# Editing a minibinder against a RelE/ParE family toxin

The target was a type II toxin-antitoxin system RelE/ParE family toxin from Clostridia, possibly a single domain of it.

Target sequence: MRRKIRFRRTHTYNEELLNIREFNRELAEQIEEKREYFERCLTNPPYLPSPGLNMETLEGKITRPDWLRGYPKLYSFRVNKYARVIFWWAEDGTCEYLFPFAKHYRRS

Starting binder: QLPASEIIERLESKASSIVTDKSLSPKERKKKFKKLMKEIRKSMKYMDDKDRNQLEFLLPLVKIYAALAQ

Computed backbone of the complex, before any changes:
């Protein structure tokens, strides 16, 4: 039997999503809607991210905090023009969501 | 002399075709994924950074599909 890709939200992802929801419920909903859409793309024909997800690697594109230094390669998909979701592929093949990233939701 | 965007589209289409082809045995599917991974790596050598970046997300996806086909 063929297994589908597994997906997992990390503790950090859930915490950051709750923080965003407190300040911008609509953005938090858009993040989760796009994450679910991303999962549908990878688990249904044609089994590829759609071009609108604007998949990117993040090598050199963000300053990594110390807790991210152990991850070999990070990827993102676009939620909207201000926000992306950061994820990686864990060693067991699981797609693991690390945190949402939003340019304008932080005041500092 | 195909443009990079056409090469990428063909590689993506091959990946989707291998995943969806119900006539393939698990062994045949794994073999086709291994061959496709070699094609992707070869194509990446001849691409600029923008085009290579698109294939960098496809390659791990194909590796995962190959593992799931066992």
């Amino acid at each position: 039997m063929r297994r589908k890709i597994r997906f997992r939200r990390t503790h950090t992802y859930n915490e950051e999503l709750l923080n965003i929801r407190e300040f911008n419920r609509e953005l938090a909903e858009q993040i989760e809607e796009k994450r679910e859409y991303f999962e549908r793309c990878l688990t249904n024909p044609p089994y590829l991210p759609s071009p609108g997800l604007n998949m990117e690697t993040l090598e050199g594109k963000i300053t990594r905090p110390d807790w991210l230094r152990g991850y070999p390669k990070l990827y993102s998909f676009r939620v909207n023009k201000y926000a992306r979701v950061i994820f990686w592929w864990a060693e067991d093949g699981t797609c693991e969501y690390l945190f949402p990233f939003a340019k304008h939701y932080r005041r500092s | 002399q195909l443009p990079a965007s056409e090469i990428i589209e063909r590689l993506e289409s091959k990946a989707s075709s291998i995943v969806t082809d119900k006539s393939l045995s698990p062994k045949e599917r794994k073999k086709k994924f291994k061959k496709l991974m070699k094609e992707i790596r070869k194509s990446m050598k001849y691409m600029d950074d923008k085009d290579r970046n698109q294939l960098e997300f496809l390659l791990p996806l194909v590796k995962i599909y190959a593992a799931l086909a066992q």

None of these binders was made or assayed; every structure and binding effect is a prediction.

## Y65W + A67V

Our first mutant, Y65W + A67V, was predicted to stabilize the complex relative to the starting binder and became the running best. On the binder's third helix, Trp65 kept tyrosine's packing against target Ile5 and Tyr47 but lost its hydrogen bonds to the backbone of target Leu42 and Tyr47. Val67, like alanine, found no lasting partner. Perhaps the broader ring compensated, but the contacts don't explain the gain.

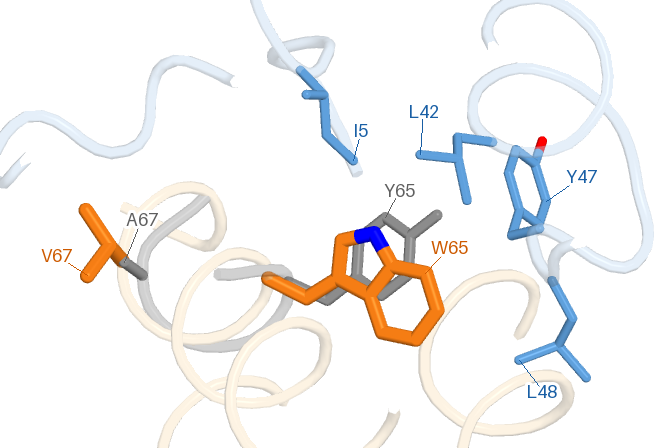
Y65W + A67V near target Ile5, Leu42 and Tyr47, with old side chains gray, new ones orange and target residues blue. The close-ups each come from a single predicted structure, whose polar contacts are dashed; a bond that most other predictions lack is treated as absent in the text.

## E56K + L58M

With E56K + L58M, computed binding fell sharply, and we kept the running best. No reliable pose emerged. Binder Glu56 had formed a salt bridge with target Lys73, while Leu58 only grazed target Leu48. Setting one lysine against another was the likelier problem.

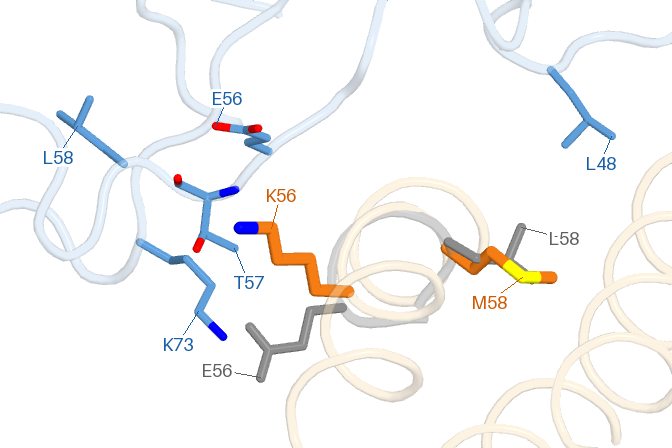
E56K + L58M laid onto the earlier pose, near target Leu48, Thr57 and Lys73.

## T20E + P60G

T20E + P60G raised computed binding and was carried forward. In the first helix, Glu20 rested against target Tyr47, as threonine had. Gly60 gave up proline's packing on target Tyr75, yet binder Asn53 and Val67 gained hydrogen bonds to target Thr57 and Arg3, respectively. Removing a mid-helix proline may have let the third helix settle differently.

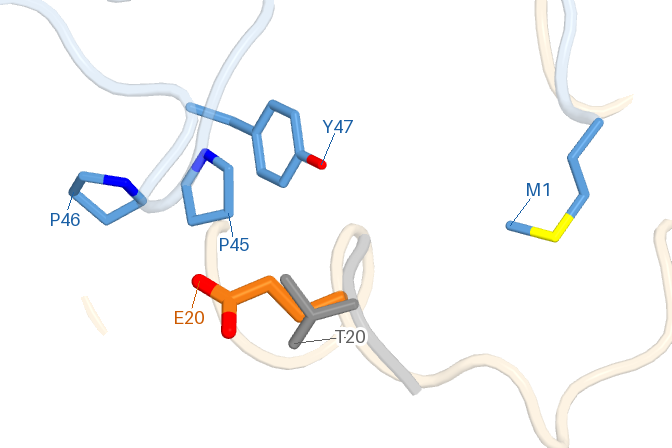
T20E beside target Pro46 and Tyr47.

## V19R + F57W

V19R + F57W was predicted to destabilize the complex severely and was dropped. Its placement was uncertain, so consider what it replaced. Binder Val19 had leaned on target Tyr47, and Phe57 had nestled among target Pro49, Met55, Tyr75 and Phe87. A charge at the first site or a bulkier ring at the second could have spoiled that hydrophobic fit.

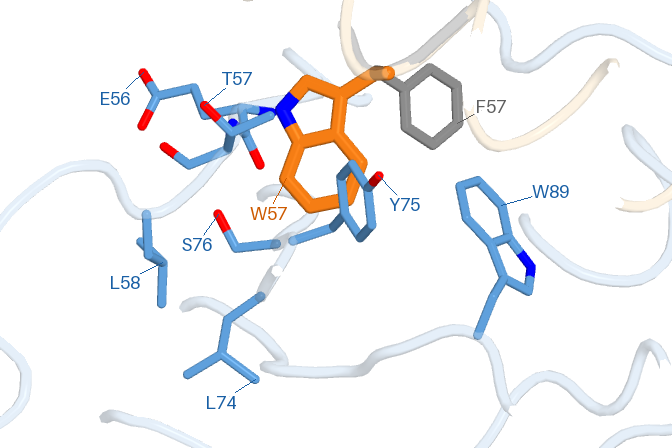
F57W laid onto the earlier pose, near target Thr57, Tyr75 and Trp89.

## R29K + E56D

R29K + E56D left computed binding essentially unchanged, so the running best stood. In the second helix, Arg29 had sat near the like-charged target Arg2; lysine made no lasting contact. Asp56 kept the salt bridge to target Lys73 but lost packing on target Thr57. The shorter acid apparently sufficed.

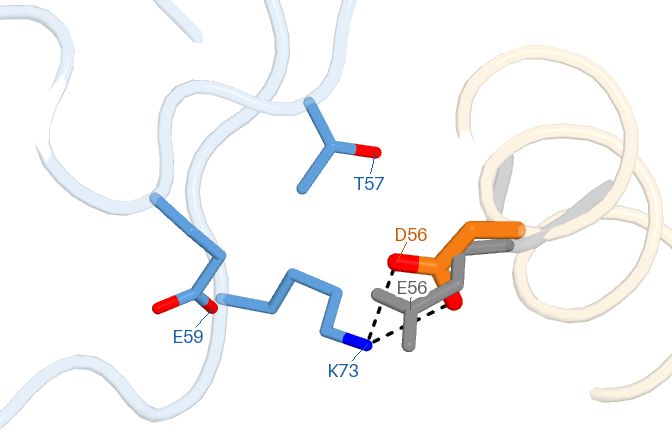
E56D among target Thr57, Glu59 and Lys73.

## E56D + I64T

Computed binding went up with E56D + I64T, our next running best. Binder Asp56 again paired with target Lys73, this time also touching target Thr57. Thr64 retained isoleucine's contacts with target Trp89 and Gly93, and binder Val67 now reached target Asp92. Since E56D had appeared in a neutral mutant, the smaller, more polar threonine may have been what helped, though it was never tried alone.

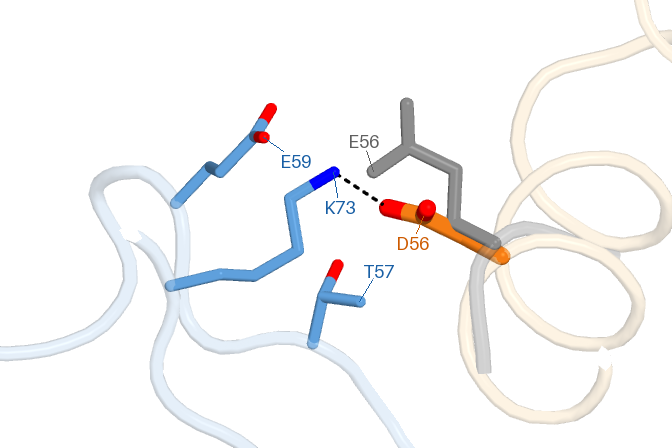
E56D with target Thr57, Glu59 and Lys73.

## L68F + Q70G

L68F + Q70G brought a steep drop in computed binding and was set aside. The model could not place it with confidence. Binder Leu68 had fitted against target Arg3 and Ile5, whereas the terminal Gln70 only brushed that arginine. A rigid ring may have been too much for the leucine's space.

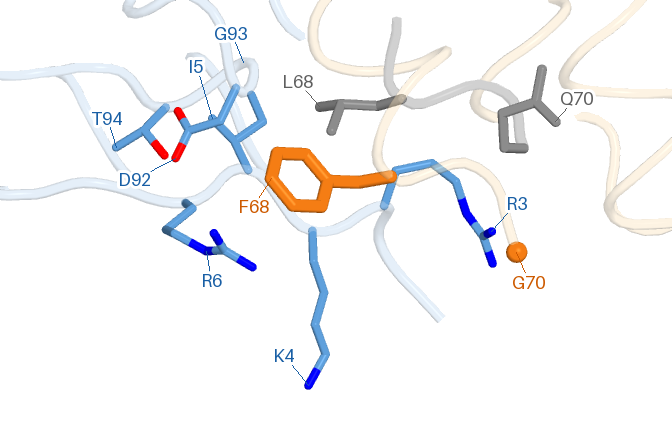
L68F + Q70G near target Arg3, Ile5 and Gly93.

## R29Y + D49S

R29Y + D49S was predicted to stabilize the complex and took over as the running best. Look at the target's N-terminus. Where binder Arg29 had pressed against target Arg2, tyrosine packed on target Met1 and hydrogen-bonded to its backbone. Binder Phe33 and Trp65 closed around that methionine too, and Val19 bonded to it backbone to backbone. Position 49 had no steady partner before or after, so the gain plausibly came from this new cluster.

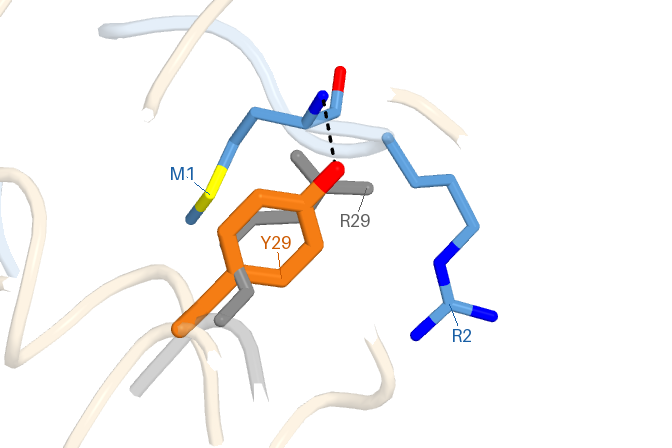
R29Y beside target Met1 and Arg2.

## F33Y + N53R

For F33Y + N53R, computed binding went down, and neither edit stayed. Tyr33 lost phenylalanine's hold on target Met1, as did binder Trp65. Arg53 traded asparagine's backbone hydrogen bond with target Thr57 for a salt bridge to target Glu56, close to the positive target Lys61. The new ion pair apparently did not repay the losses.

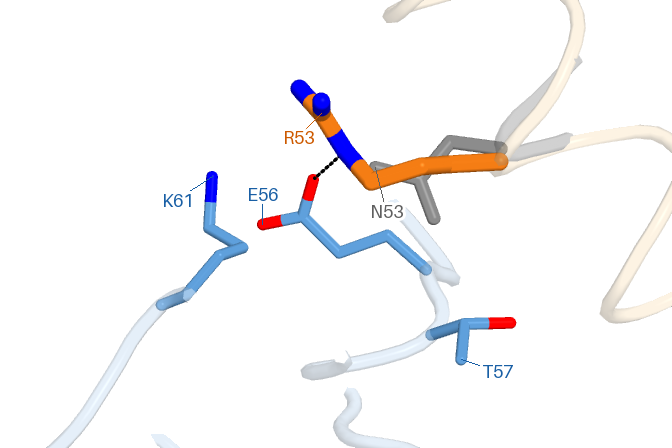
N53R among target Glu56, Thr57 and Lys61.

## E12D + L61F

E12D + L61F was predicted to be strongly destabilizing and was discarded. It had no dependable pose. Binder Glu12 had lain against target Leu48, and Leu61 between target Leu42 and Trp89. Aspartate offered less carbon for packing, while phenylalanine may have crowded a site that suited leucine.

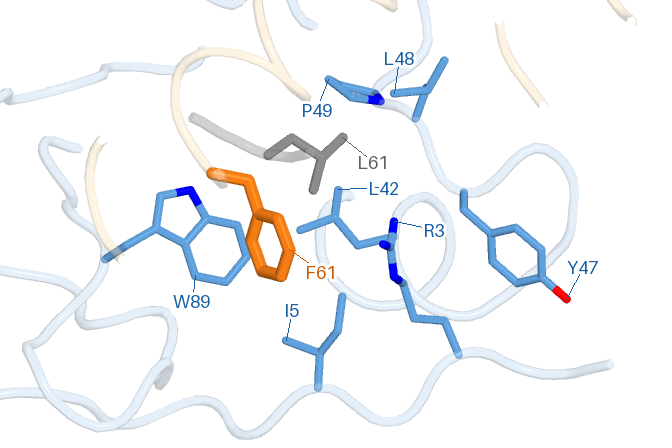
L61F near target Leu42, Pro49 and Trp89.

## G60S + V67T

G60S + V67T made little difference to computed binding and was not adopted. Unlike glycine, Ser60 packed on target Tyr75 and hydrogen-bonded to target Trp89. Meanwhile Thr67 loosened valine's contact with target Asp92. The effects may have cancelled, or both may have been small.

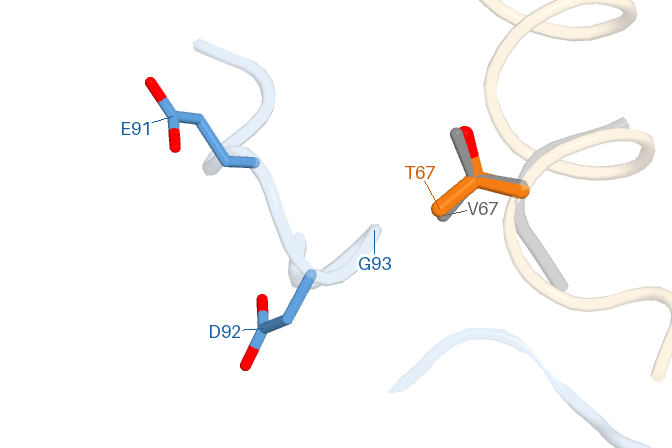
V67T beside target Glu91, Asp92 and Gly93.

## G60M + W65K

Computed binding plunged with G60M + W65K, leaving the running best in place. No convincing arrangement was found. Lysine replaced the binder ring that had spanned target Met1, Ile5 and Tyr47, bringing charge into a hydrophobic cluster. Methionine also added bulk where glycine had skimmed target Tyr75 and Trp89. Either could have been responsible.

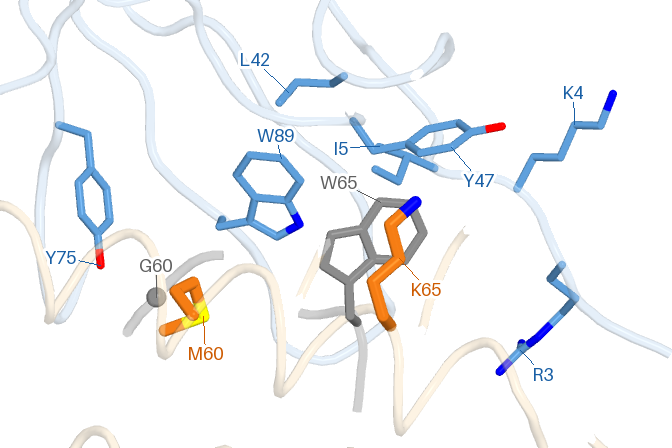
G60M + W65K near target Ile5, Tyr47, Tyr75 and Trp89.

## Y29K + N53R

Y29K + N53R was predicted to destabilize the complex greatly and was rejected. Lys29 sat near the like-charged target Arg2, and binder positions 19, 29, 33 and 65 all let go of target Met1. Arg53 again swapped target Thr57 for target Glu56. This fell further than F33Y + N53R, suggesting that losing Tyr29 cost more than adding a hydroxyl to Phe33.

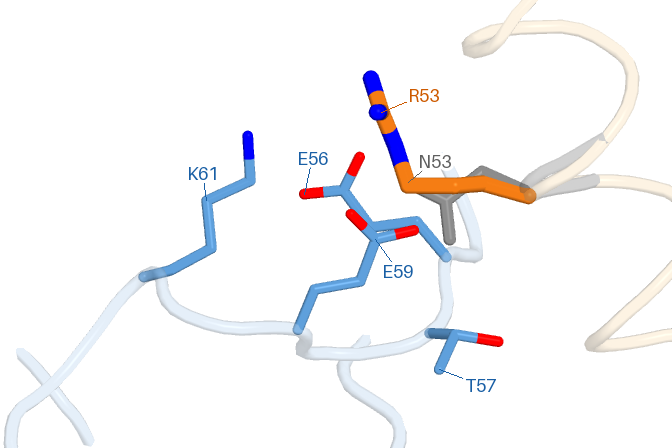
N53R with target Glu56, Thr57, Glu59 and Lys61.

## L61F + W65F

L61F + W65F sent computed binding far down and was not kept. Its pose was unresolved. The edits enlarged the binder side chain facing target Leu42 and Trp89 and shrank the one covering target Met1, Ile5 and Tyr47. Both stayed hydrophobic, so shape probably mattered here.

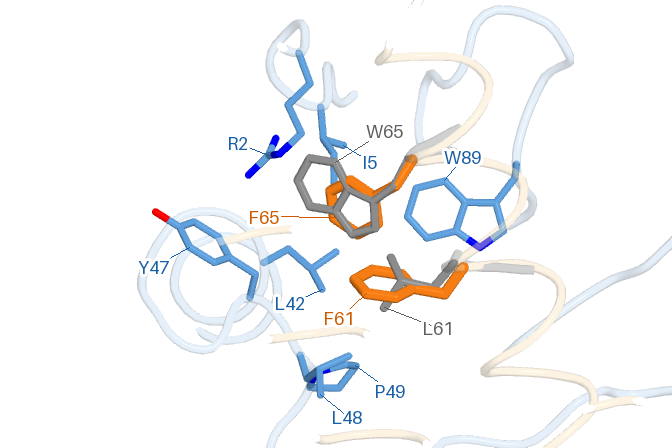
L61F + W65F near target Ile5, Leu42, Tyr47 and Trp89.

## E20D + K22G

With E20D + K22G, computed binding held about level, and the running best stayed. Asp20 packed on target Tyr47 just as glutamate had. In the adjoining binder loop, position 22 only brushed target Met1, whether lysine or glycine. Both sites seemed tolerant of these shorter residues.

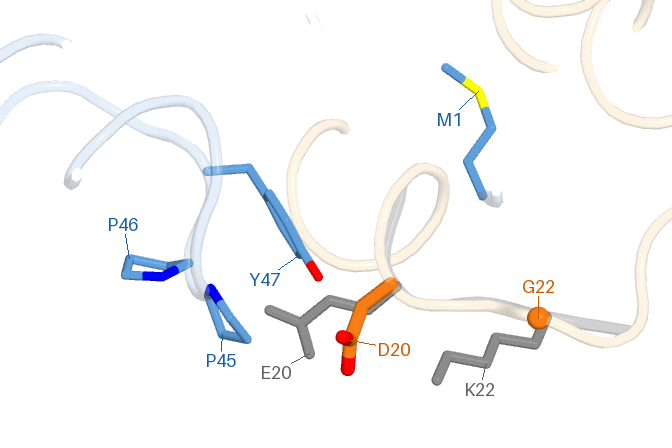
E20D + K22G near target Met1, Pro46 and Tyr47.

## F57Y + L58S

F57Y + L58S was predicted to destabilize the complex heavily, so we moved on without it. No trustworthy pose remained. Binder Phe57 had been enclosed by target Pro49, Met55, Tyr75, Phe87 and Trp89, where a hydroxyl might find neither room nor a partner. Leu58 had scarcely met target Leu48, but serine could have weakened the binder's own helix.

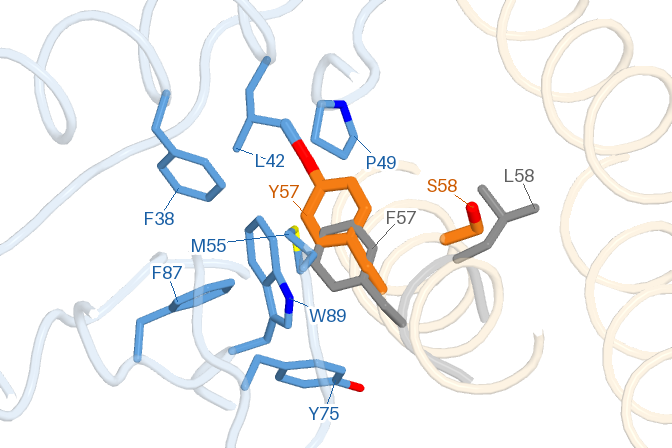
F57Y + L58S near target Pro49, Met55, Tyr75, Phe87 and Trp89.

## L61F + L68M

A large fall in computed binding followed L61F + L68M, which was also left behind. Its position on the target was uncertain. Binder Leu68 had packed on target Arg3 and Ile5, and methionine might have fitted less snugly. But L61F had now accompanied severe losses with three different partners, making crowding between target Leu42 and Trp89 the simplest inference.

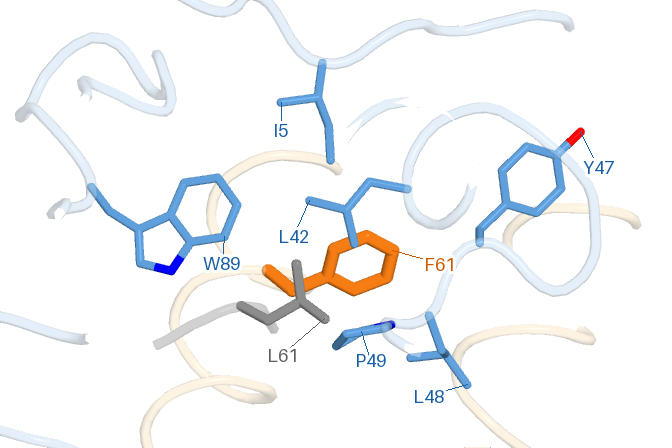
L61F among target Ile5, Leu42, Tyr47 and Trp89.

## E20A + Y29K

E20A + Y29K lowered computed binding and did not replace the running best. Ala20 barely reached target Tyr47, on which glutamate had packed. Lys29 found no steady partner, and the binder's cluster around target Met1 dissolved again. That repetition pointed to Tyr29 as the residue organizing it.

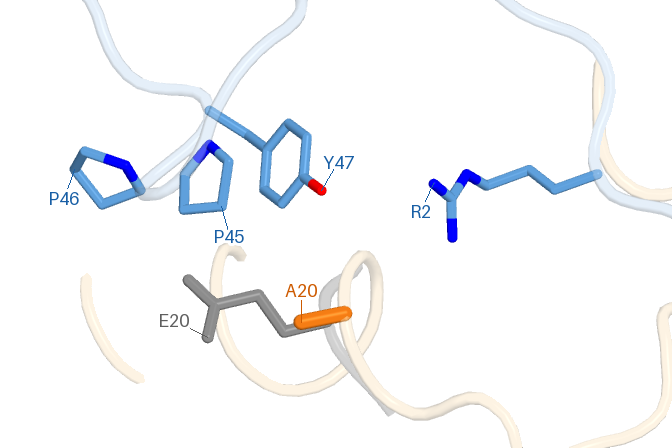
E20A beside target Pro46 and Tyr47.

## E12A + F33K

E12A + F33K was predicted to destabilize the complex drastically and was not retained. It yielded no credible pose. Alanine removed most of the binder side chain that had lain on target Leu48, and lysine put a charge where Phe33 had cradled target Met1. We could not separate those costs.

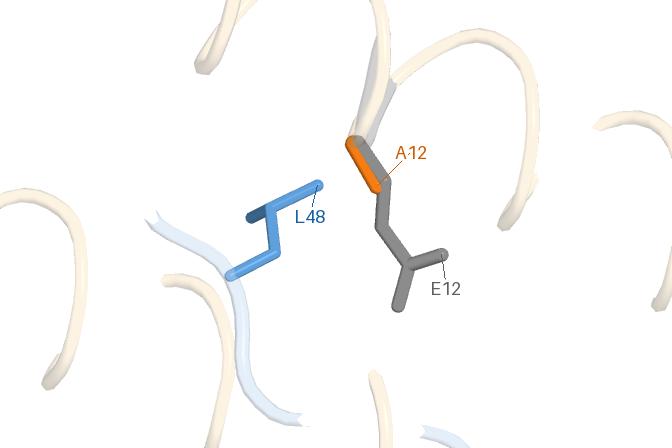
E12A laid onto the earlier pose, beside target Leu48.

## The final design

The best design overall was the R29Y + D49S mutant, carrying T20E + R29Y + D49S + E56D + P60G + I64T + Y65W + A67V relative to the start. Its computed binding was far higher than the starting binder's, and its interface was predicted with confidence.

Final binder: QLPASEIIERLESKASSIVEDKSLSPKEYKKKFKKLMKEIRKSMKYMDSKDRNQLDFLLGLVKTWAVLAQ

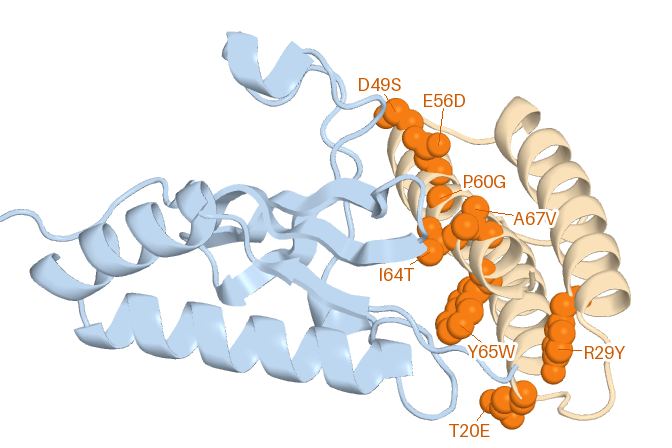
The whole final complex, with the target pale blue, the binder pale orange and side chains that differ from the start as orange spheres.

## What this target wants

Because edits came in pairs, these preferences are inferences. The predictions favored a closely fitted hydrophobic face on the binder's third helix: Phe57 in the pocket around target Met55, Tyr75 and Phe87, Leu61 between target Leu42 and Trp89, Trp65 over target Ile5 and Tyr47, and Leu68 against target Arg3 and Ile5. Beside these, they favored a small residue at binder position 60, glycine or serine, and threonine at 64.

They also favored enclosing target Met1 with binder Tyr29, Phe33 and Trp65, helped by the backbone of Val19. At the polar edge, they favored an acid at binder position 56 for target Lys73, and Asn53 for the backbone of target Thr57. The binder's first helix contributed Glu12 against target Leu48, Ser16 bonded to the backbone of target Pro46, and Val19 and Glu20 against target Tyr47, with aspartate also tolerated at 20.

On the binder, the predictions argued against larger rings at 57, 61 or 68, a smaller ring at 65, a shorter side chain at 12, and positive charge at 19, 29, 33, 53, 56 or 65. Above all, they favored preserving the hydrophobic fit, even over gaining a salt bridge.